# Reading a nanobody interface, round by round

A lysine projects from a helix of our target, an XRE family transcriptional regulator from Bacilli, with hydrophobic residues and a polar loop nearby. Our binder is a nanobody. Every structure and every change in binding described here comes from computation, not experiment.

Target sequence: MLRITLAAARVNVGMKQEEAAEALSAILGEKVTRQKVAYYEQHPDDTPIKFANAFSKIYNISRDNIFFNCESTLSYTIKNRREVS

Starting nanobody: QVQLQESGGGSVQAGGSLRLSCVASGSGVSIVSTDWYRQAPGKQRELVAGIDTYGDIDYGDFVKGRFTISRDNAKNTVYLQMDSLKPEDTAVYYCAAIGHSRGRYVGLYWGHGTQVTVSS

Folding the sequences together gives this model.
Amino acid sequence: MLRITLAAARVNVGMKQEEAAEALSAILGEKVTRQKVAYYEQHPDDTPIKFANAFSKIYNISRDNIFFNCESTLSYTIKNRREVS
Amino acid sequence: QVQLQESGGGSVQAGGSLRLSCVASGSGVSIVSTDWYRQAPGKQRELVAGIDTYGDIDYGDFVKGRFTISRDNAKNTVYLQMDSLKPEDTAVYYCAAIGHSRGRYVGLYWGHGTQVTVSS
């Protein structure tokens, strides 16, 4: 199964981290900062399920196609990180 | 631009049922997800149910099979059937939609909310 990083998913839909934070804040009903978005992009395995679901919705991609742990998508994740910030 | 109109809220006794409707209108935007949220006073907004363009559905943990989300594409309407209602379900229910255009995120749109009140 092909997976991409959180950062790649965001870029694919034309969003800056700040825009993603604003959309997440609205959906979750709590403040989400750009720094929080950056944190989950750097530490995908720390992403709570409610955030994973919200990312999936705003980026229009299944959670199954986003990398949230290191093991099963290593080869695909490395390629995507080189192509996207 | 997308406009969302909710309907179907009201008062019901515990154990009763309500059906909420969310009608989307507008042009130039593809709706990629439509969700129902609820917010009770003093609590954080929480997901009730959501449905995407592929028909994939998710529910909040508290739903436990009591609610069913569905979509009628011909009417641009998303429904939330709520059965076995409990006083704890009392909240304002909001319809929210995520819009894309040409593969890009363009906005998150909210309805005004509809009150659901469940009395014991």

Numbering runs sequentially along each chain, without an antibody scheme. That lysine is target Lys57, and it begins paired with binder Asp35 and Asp58. The binder's CDR3 loop lies against target Val13, Ile27 and Ile58. Each round mutates the best design so far and is compared with it.

## Round 1

Is predicted binding gained or reduced with Asp58→Glu and Arg104→Ser?

Result: Greatly reduced. In the starting binder, CDR2's Asp58 forms a salt bridge with target Lys57, and CDR3's Arg104 rests against target Val13. Glutamate keeps the charge but reaches farther, while serine lacks arginine's long carbon stem. The variant has no reliable placement, so its contacts are unknown.

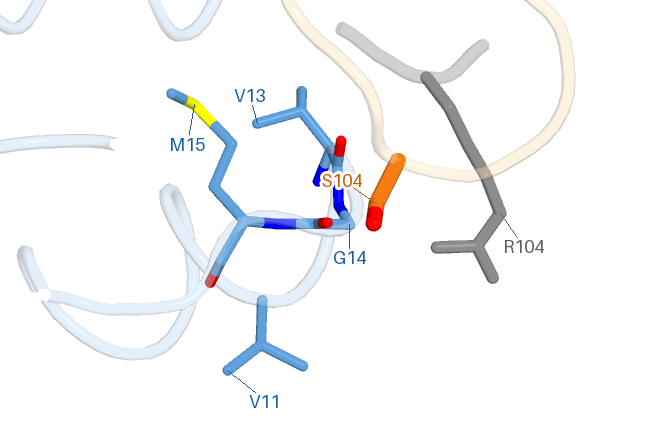
Arg104→Ser, overlaid on the earlier pose near target Val13, Gly14 and Met15, with the old side chain grey, the new one orange and target residues blue. Throughout, dashed lines are the polar contacts of just the one model drawn; only those that persist from model to model count as bonds in the text.

## Round 2

Is the variant with Gly103→Tyr and Tyr105→Ile predicted to hold the target more tightly?

Result: Seemingly not; its grip loosens sharply. Binder Tyr105, in CDR3, covers target Val13, Met15 and Ala23 and makes a backbone hydrogen bond with Val13. Gly103 only grazes target Asn12 and Val13. No dependable pose emerges; losing the broad ring or crowding the loop could be responsible.

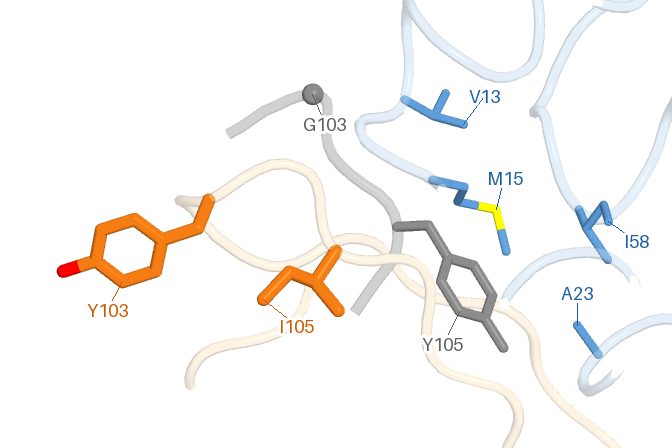
Tyr105→Ile and Gly103→Tyr, overlaid on the earlier pose near target Val13, Met15 and Ala23.

## Round 3

Do Ser33→Leu and Tyr105→Val favour or disfavour predicted binding?

Result: They strongly disfavour it. Binder Ser33, in CDR1, brushes target Lys57, where leucine adds bulk. Valine is hydrophobic but probably too small to span the target patch under Tyr105. The variant's position is too uncertain to check either idea.

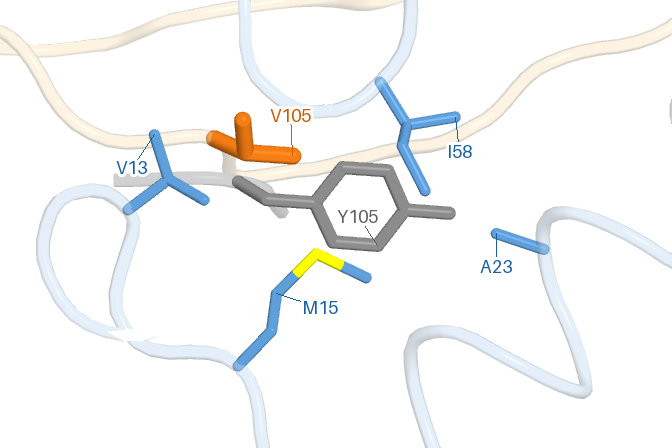
Tyr105→Val, overlaid on the earlier pose near target Val13, Met15 and Ala23.

## Round 4

Would Val32→Thr and Arg104→Gly change the predicted binding?

Result: Yes, it becomes much weaker. Binder Val32, in CDR1, leans on target Asn60, and threonine swaps a methyl for a hydroxyl. Glycine removes the side chain that meets target Val13. Both sacrifice nonpolar surface, a possible cause, though no trustworthy pose shows it.

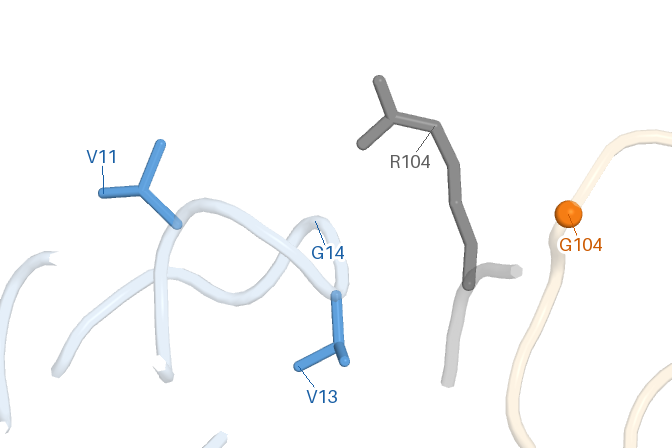
Arg104→Gly, overlaid on the earlier pose near target Val11, Val13 and Gly14.

## Round 5

Is modelled binding gained or reduced with Asp58→Glu and His100→Gln?

Result: Reduced. Binder His100, in CDR3, touches target Val13 and hydrogen-bonds to the backbone of target Ile58. Glutamine can donate a hydrogen bond but has no flat ring, and glutamate again lengthens the partner of target Lys57. The new arrangement remains unresolved.

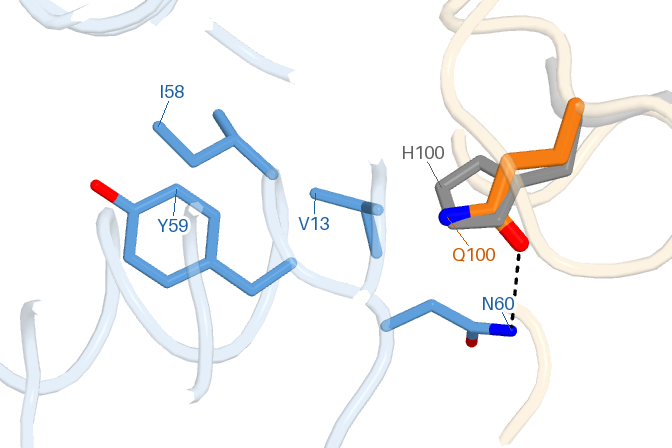
His100→Gln near target Val13, Ile58, Tyr59 and Asn60.

## Round 6

Should we expect a tighter hold with Val32→Leu and Gly103→Arg?

Result: Seemingly not; the predicted hold is far looser. Leucine enlarges the side chain facing target Asn60, and arginine brings bulk and charge where glycine skims target Asn12 and Val13. Crowding is plausible, but the model cannot settle on a placement.

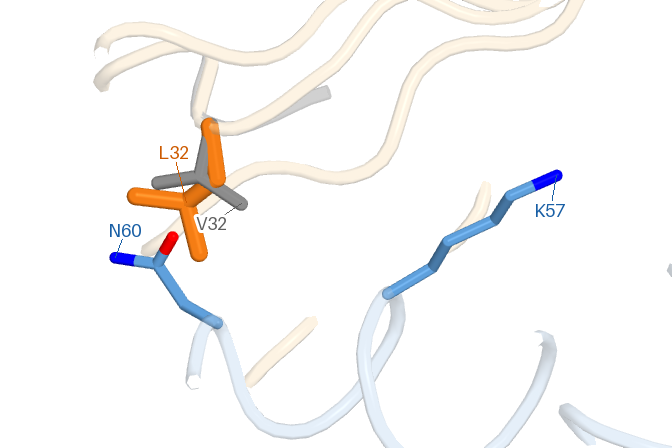
Val32→Leu, overlaid on the earlier pose near target Lys57 and Asn60.

## Round 7

Do Tyr105→Gly and Leu108→Ala favour or disfavour modelled binding?

Result: They disfavour it heavily. Binder Leu108 sits against Ala26 and Ile27 on a target helix, close to the patch Tyr105 covers. Trimming both probably strips CDR3 of much of its hydrophobic footing, although the variant's own pose is uncertain.

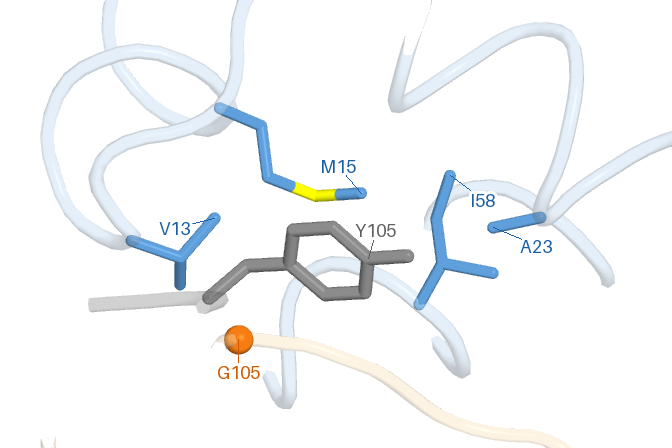
Tyr105→Gly near target Val13, Met15, Ala23 and Ile58.

## Round 8

Would Asp58→Glu and Gly103→Val make a difference to predicted binding?

Result: Yes, it is far weaker, and no convincing pose appears. Glutamate may misplace the charge facing target Lys57, while valine may restrict the CDR3 backbone near target Val13. Both positions have fared poorly before, but always alongside another mutation, so we cannot assign blame.

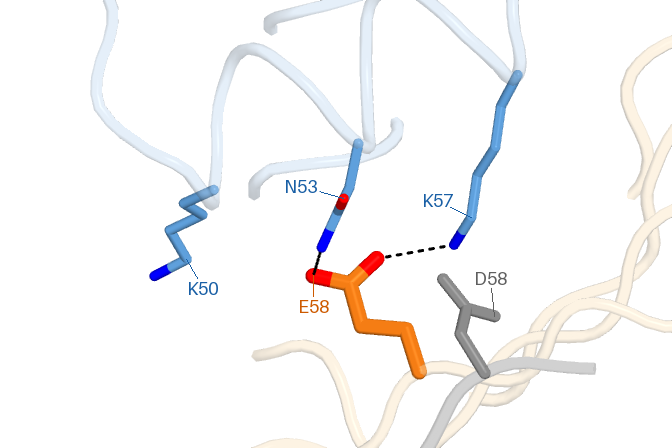
Asp58→Glu near target Lys50, Asn53 and Lys57.

## Round 9

Is computed binding gained or reduced with Tyr54→Lys and His100→Asn?

Result: Sharply reduced. Binder Tyr54, in CDR2, makes only glancing contact with target Asn60, and lysine adds positive charge near a site that already carries some. Asparagine may not reproduce histidine's fit against target Val13 and Ile58. With the docking unresolved, these remain guesses, and the starting design still leads.

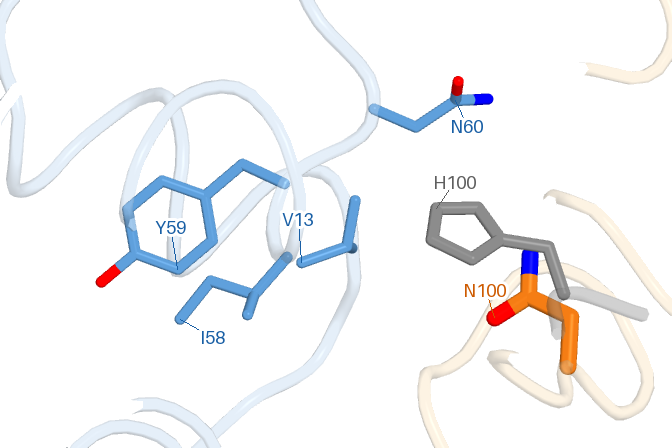
His100→Asn near target Val13, Ile58, Tyr59 and Asn60.

## Round 10

Is the variant with Ile98→Val and Val106→Leu predicted to grip more tightly?

Result: Seemingly yes, by a large margin. Binder Ile98, in CDR3, touches target Ile27, Lys57 and Ile58; the smaller valine keeps only Lys57. Position 106 has no lasting target contact before or after.

Elsewhere, binder Tyr54 gains a hydrogen bond to target Asn60, and His100 gains one to the target Lys57 backbone. Framework Tyr37 loses its packing against target Ile27, and Arg45 its bond to the target Ala26 backbone. The nanobody may be settling differently, though these contacts do not fully explain the gain. Both mutations carry forward.

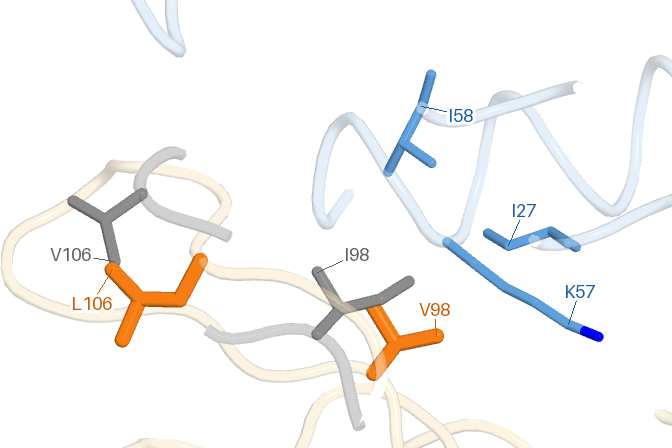
Ile98→Val and Val106→Leu, with target Ile27, Lys57 and Ile58.

## Round 11

Do Val32→Asn and Asp56→Ser favour or disfavour predicted binding?

Result: They strongly disfavour it. Valine lies against target Lys57 and Asn60, and asparagine hydrogen-bonds to both. However, binder Asp56, in CDR2, now bonds to target Ser62 and the Arg63 backbone, and serine loses that attachment. Binder Tyr54 also lets go of target Asn60. The new bonds apparently cannot make up for these losses.

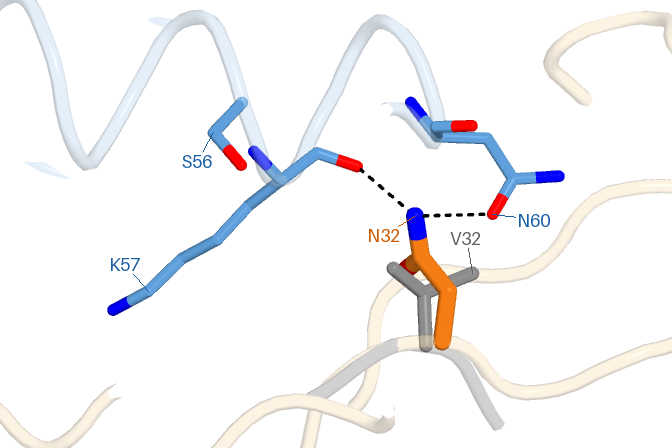
Val32→Asn near target Ser56, Lys57 and Asn60.

## Round 12

Would Asp35→Ser and Leu108→Ile alter the predicted binding?

Result: Yes, it is stronger. Serine gives up CDR1's salt bridge and only skims target Lys57. Isoleucine keeps target Ile27 and trades Ala26 for Ala23. Binder Ser33 gains a bond to the Lys57 backbone, and Tyr37 and Arg45 recover their framework contacts, though Val98 leaves Lys57 and Tyr54 loses a bond to target Asn60.

Charged groups are costly to remove from water, so that salt bridge may have contributed little. Both mutations are kept.

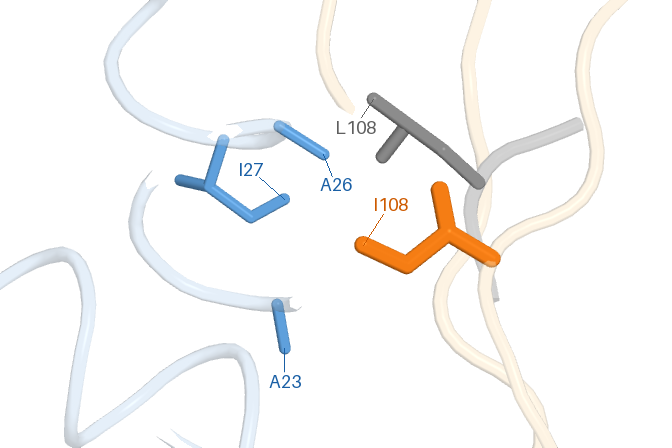
Leu108→Ile near target Ala23, Ala26 and Ile27.

## Round 13

Is predicted binding gained or reduced with Val32→Leu and Tyr54→Arg?

Result: Greatly reduced. Binder Tyr54 now lies along target Asn60, Ile61 and Ser62 and bonds to the Asn60 backbone. Arginine replaces that ring with a flexible cation near target Arg63, while leucine may crowd Asn60. The model offers no firm pose to distinguish these possibilities.

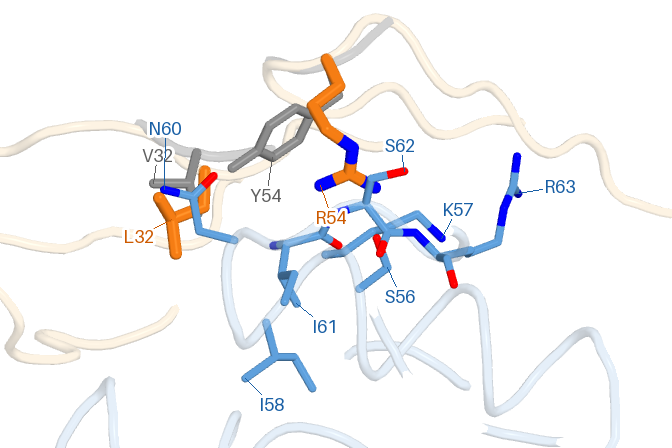
Tyr54→Arg and Val32→Leu, overlaid on the earlier pose near target Lys57, Asn60, Ile61, Ser62 and Arg63.

## Round 14

Is the variant with Gly50→Phe and Arg104→Leu expected to hold on more tightly?

Result: Seemingly not; its grip slackens greatly. Binder Gly50, in CDR2, is just within reach of target Lys57 and may leave no room for a ring. Leucine could in principle replace arginine's contact with target Val13, but the variant cannot be placed reliably.

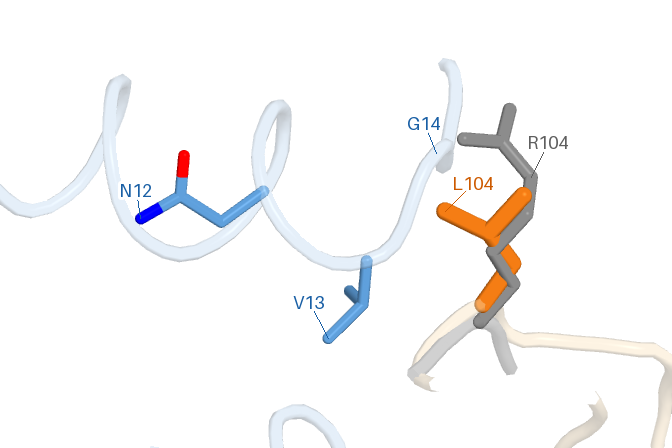
Arg104→Leu near target Asn12, Val13 and Gly14.

## Round 15

Do Thr53→Gly and Asp58→Trp favour or disfavour computed binding?

Result: They disfavour it severely. Glycine loses binder Thr53's hydrogen bond from CDR2 to target Asn60. Tryptophan still touches target Asn53 and Lys57, but without aspartate's hydrogen bond and salt bridge. Added bulk seems a poor substitute for these polar links.

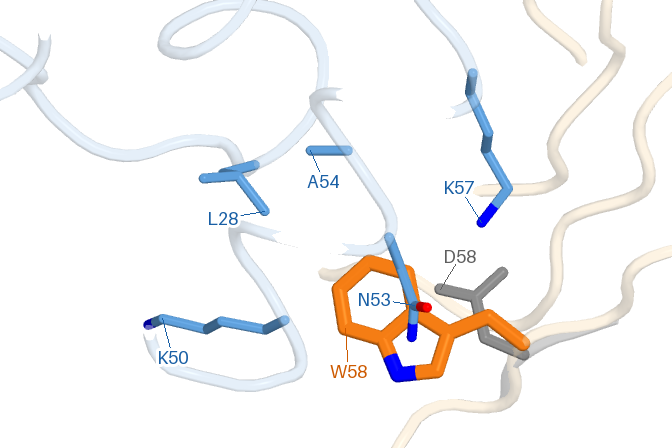
Asp58→Trp near target Lys50, Asn53 and Lys57.

## Round 16

Would Asp56→Pro and Asp58→Thr shift the predicted binding?

Result: Yes, it is much weaker. Proline loses the bond to target Ser62 and scarcely reaches Arg63, while threonine only grazes target Asn53 and Lys57. Binder Asp52 picks up a salt bridge with Lys57, but Ser33, Thr53 and Tyr54 lose hydrogen bonds. Removing both acids appears to loosen the surrounding network.

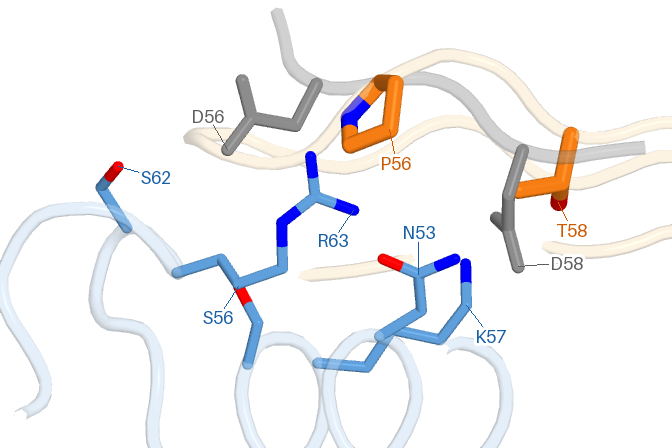
Asp58→Thr and Asp56→Pro near target Asn53, Lys57, Ser62 and Arg63.

## Round 17

Is modelled binding gained or reduced with His100→Ile and Arg104→Gln?

Result: Sharply reduced. Binder His100 now nestles against target Val13, Tyr59 and Asn60 while bonding to the Ile58 backbone. Isoleucine's side chain cannot make that bond, and glutamine shortens the residue beside Val13. Either could matter, as the complex is left poorly defined.

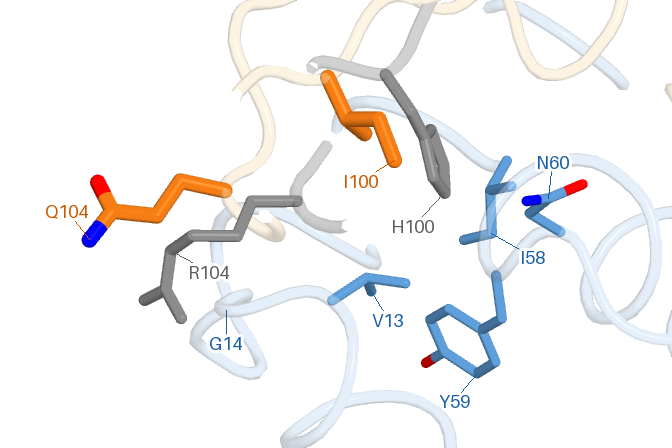
His100→Ile and Arg104→Gln near target Val13, Ile58, Tyr59 and Asn60.

## Round 18

Is the variant with Ser35→Phe and Asp56→Glu predicted to hold more tightly?

Result: Seemingly yes. Where serine hardly reaches target Lys57, phenylalanine lies against both Lys57 and Ile27, plausibly using the lysine's carbon stem as a hydrophobic surface. Glutamate keeps the bond to target Ser62, adds one to the Arg63 backbone, and bonds to Lys57 through its own backbone, despite nearing negatively charged target Asp64.

Binder Asp52 also gains a salt bridge with Lys57, and Asp58 with Arg63. The pair shares the credit and becomes part of the best design so far.

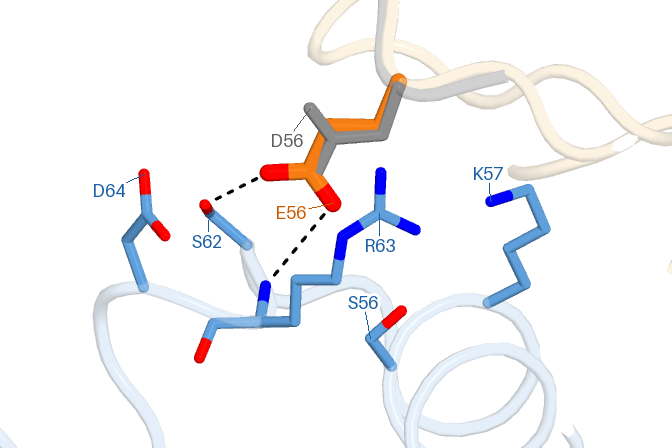
Asp56→Glu near target Lys57, Ser62, Arg63 and Asp64.

## Round 19

Do Ser33→Leu and Gly50→Arg favour or disfavour predicted binding?

Result: They strongly disfavour it. Leucine touches target Ile27 and Lys57 but forfeits serine's bond to the Lys57 backbone. Arginine bonds to the Ile27 backbone, yet puts positive charge beside Lys57. Binder Phe35 loses Lys57, and Tyr37 its packing against Ile27, suggesting both repulsion and crowding.

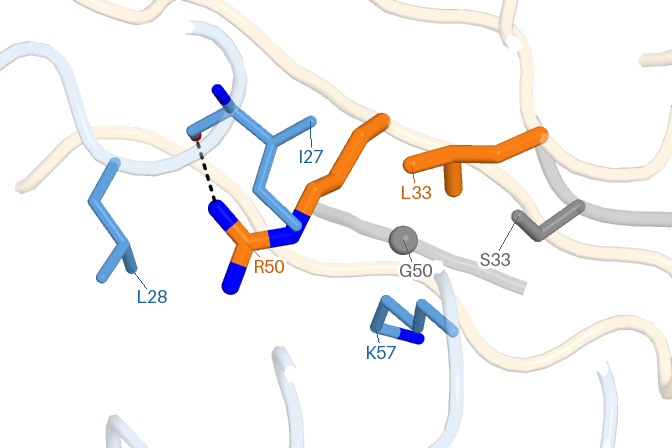
Ser33→Leu and Gly50→Arg near target Ile27, Leu28 and Lys57.

## What this target wants

The best design comes from round 18, with a confidently modelled interface and far stronger predicted binding than the start. It carries Asp35→Phe, Asp56→Glu, Ile98→Val, Val106→Leu and Leu108→Ile.

Final nanobody: QVQLQESGGGSVQAGGSLRLSCVASGSGVSIVSTFWYRQAPGKQRELVAGIDTYGEIDYGDFVKGRFTISRDNAKNTVYLQMDSLKPEDTAVYYCAAVGHSRGRYLGIYWGHGTQVTVSS

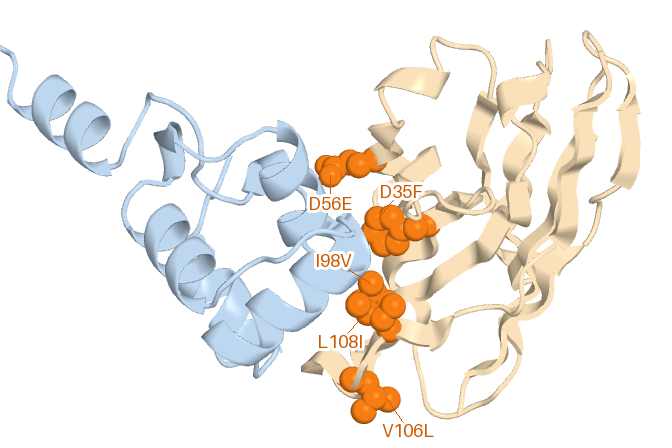
The final complex, with the target pale blue, the binder pale orange and side chains that differ from the start as orange spheres.

Around target Lys57, the predictions favour acids at binder positions 52 and 58, a small hydrogen-bonding serine at 33 and an uncharged residue at 35, with phenylalanine in the best design. Along the target stretch from Asn60 to Arg63, they favour compact Val32, the hydroxyl of Thr53, the ring of Tyr54 and an acid at 56.

Over the target's hydrophobic surface, they favour binder His100, Arg104 and Tyr105 around Val13, Val98 against Ile58, and Ile108 and Tyr37 against Ile27.

The predictions discourage enlarging binder Gly50 or Gly103, adding positive charge near target Lys57 or Arg63, and replacing binder Asp58, even with glutamate. Because every round changes a pair of residues, these preferences remain inferences about the individual positions.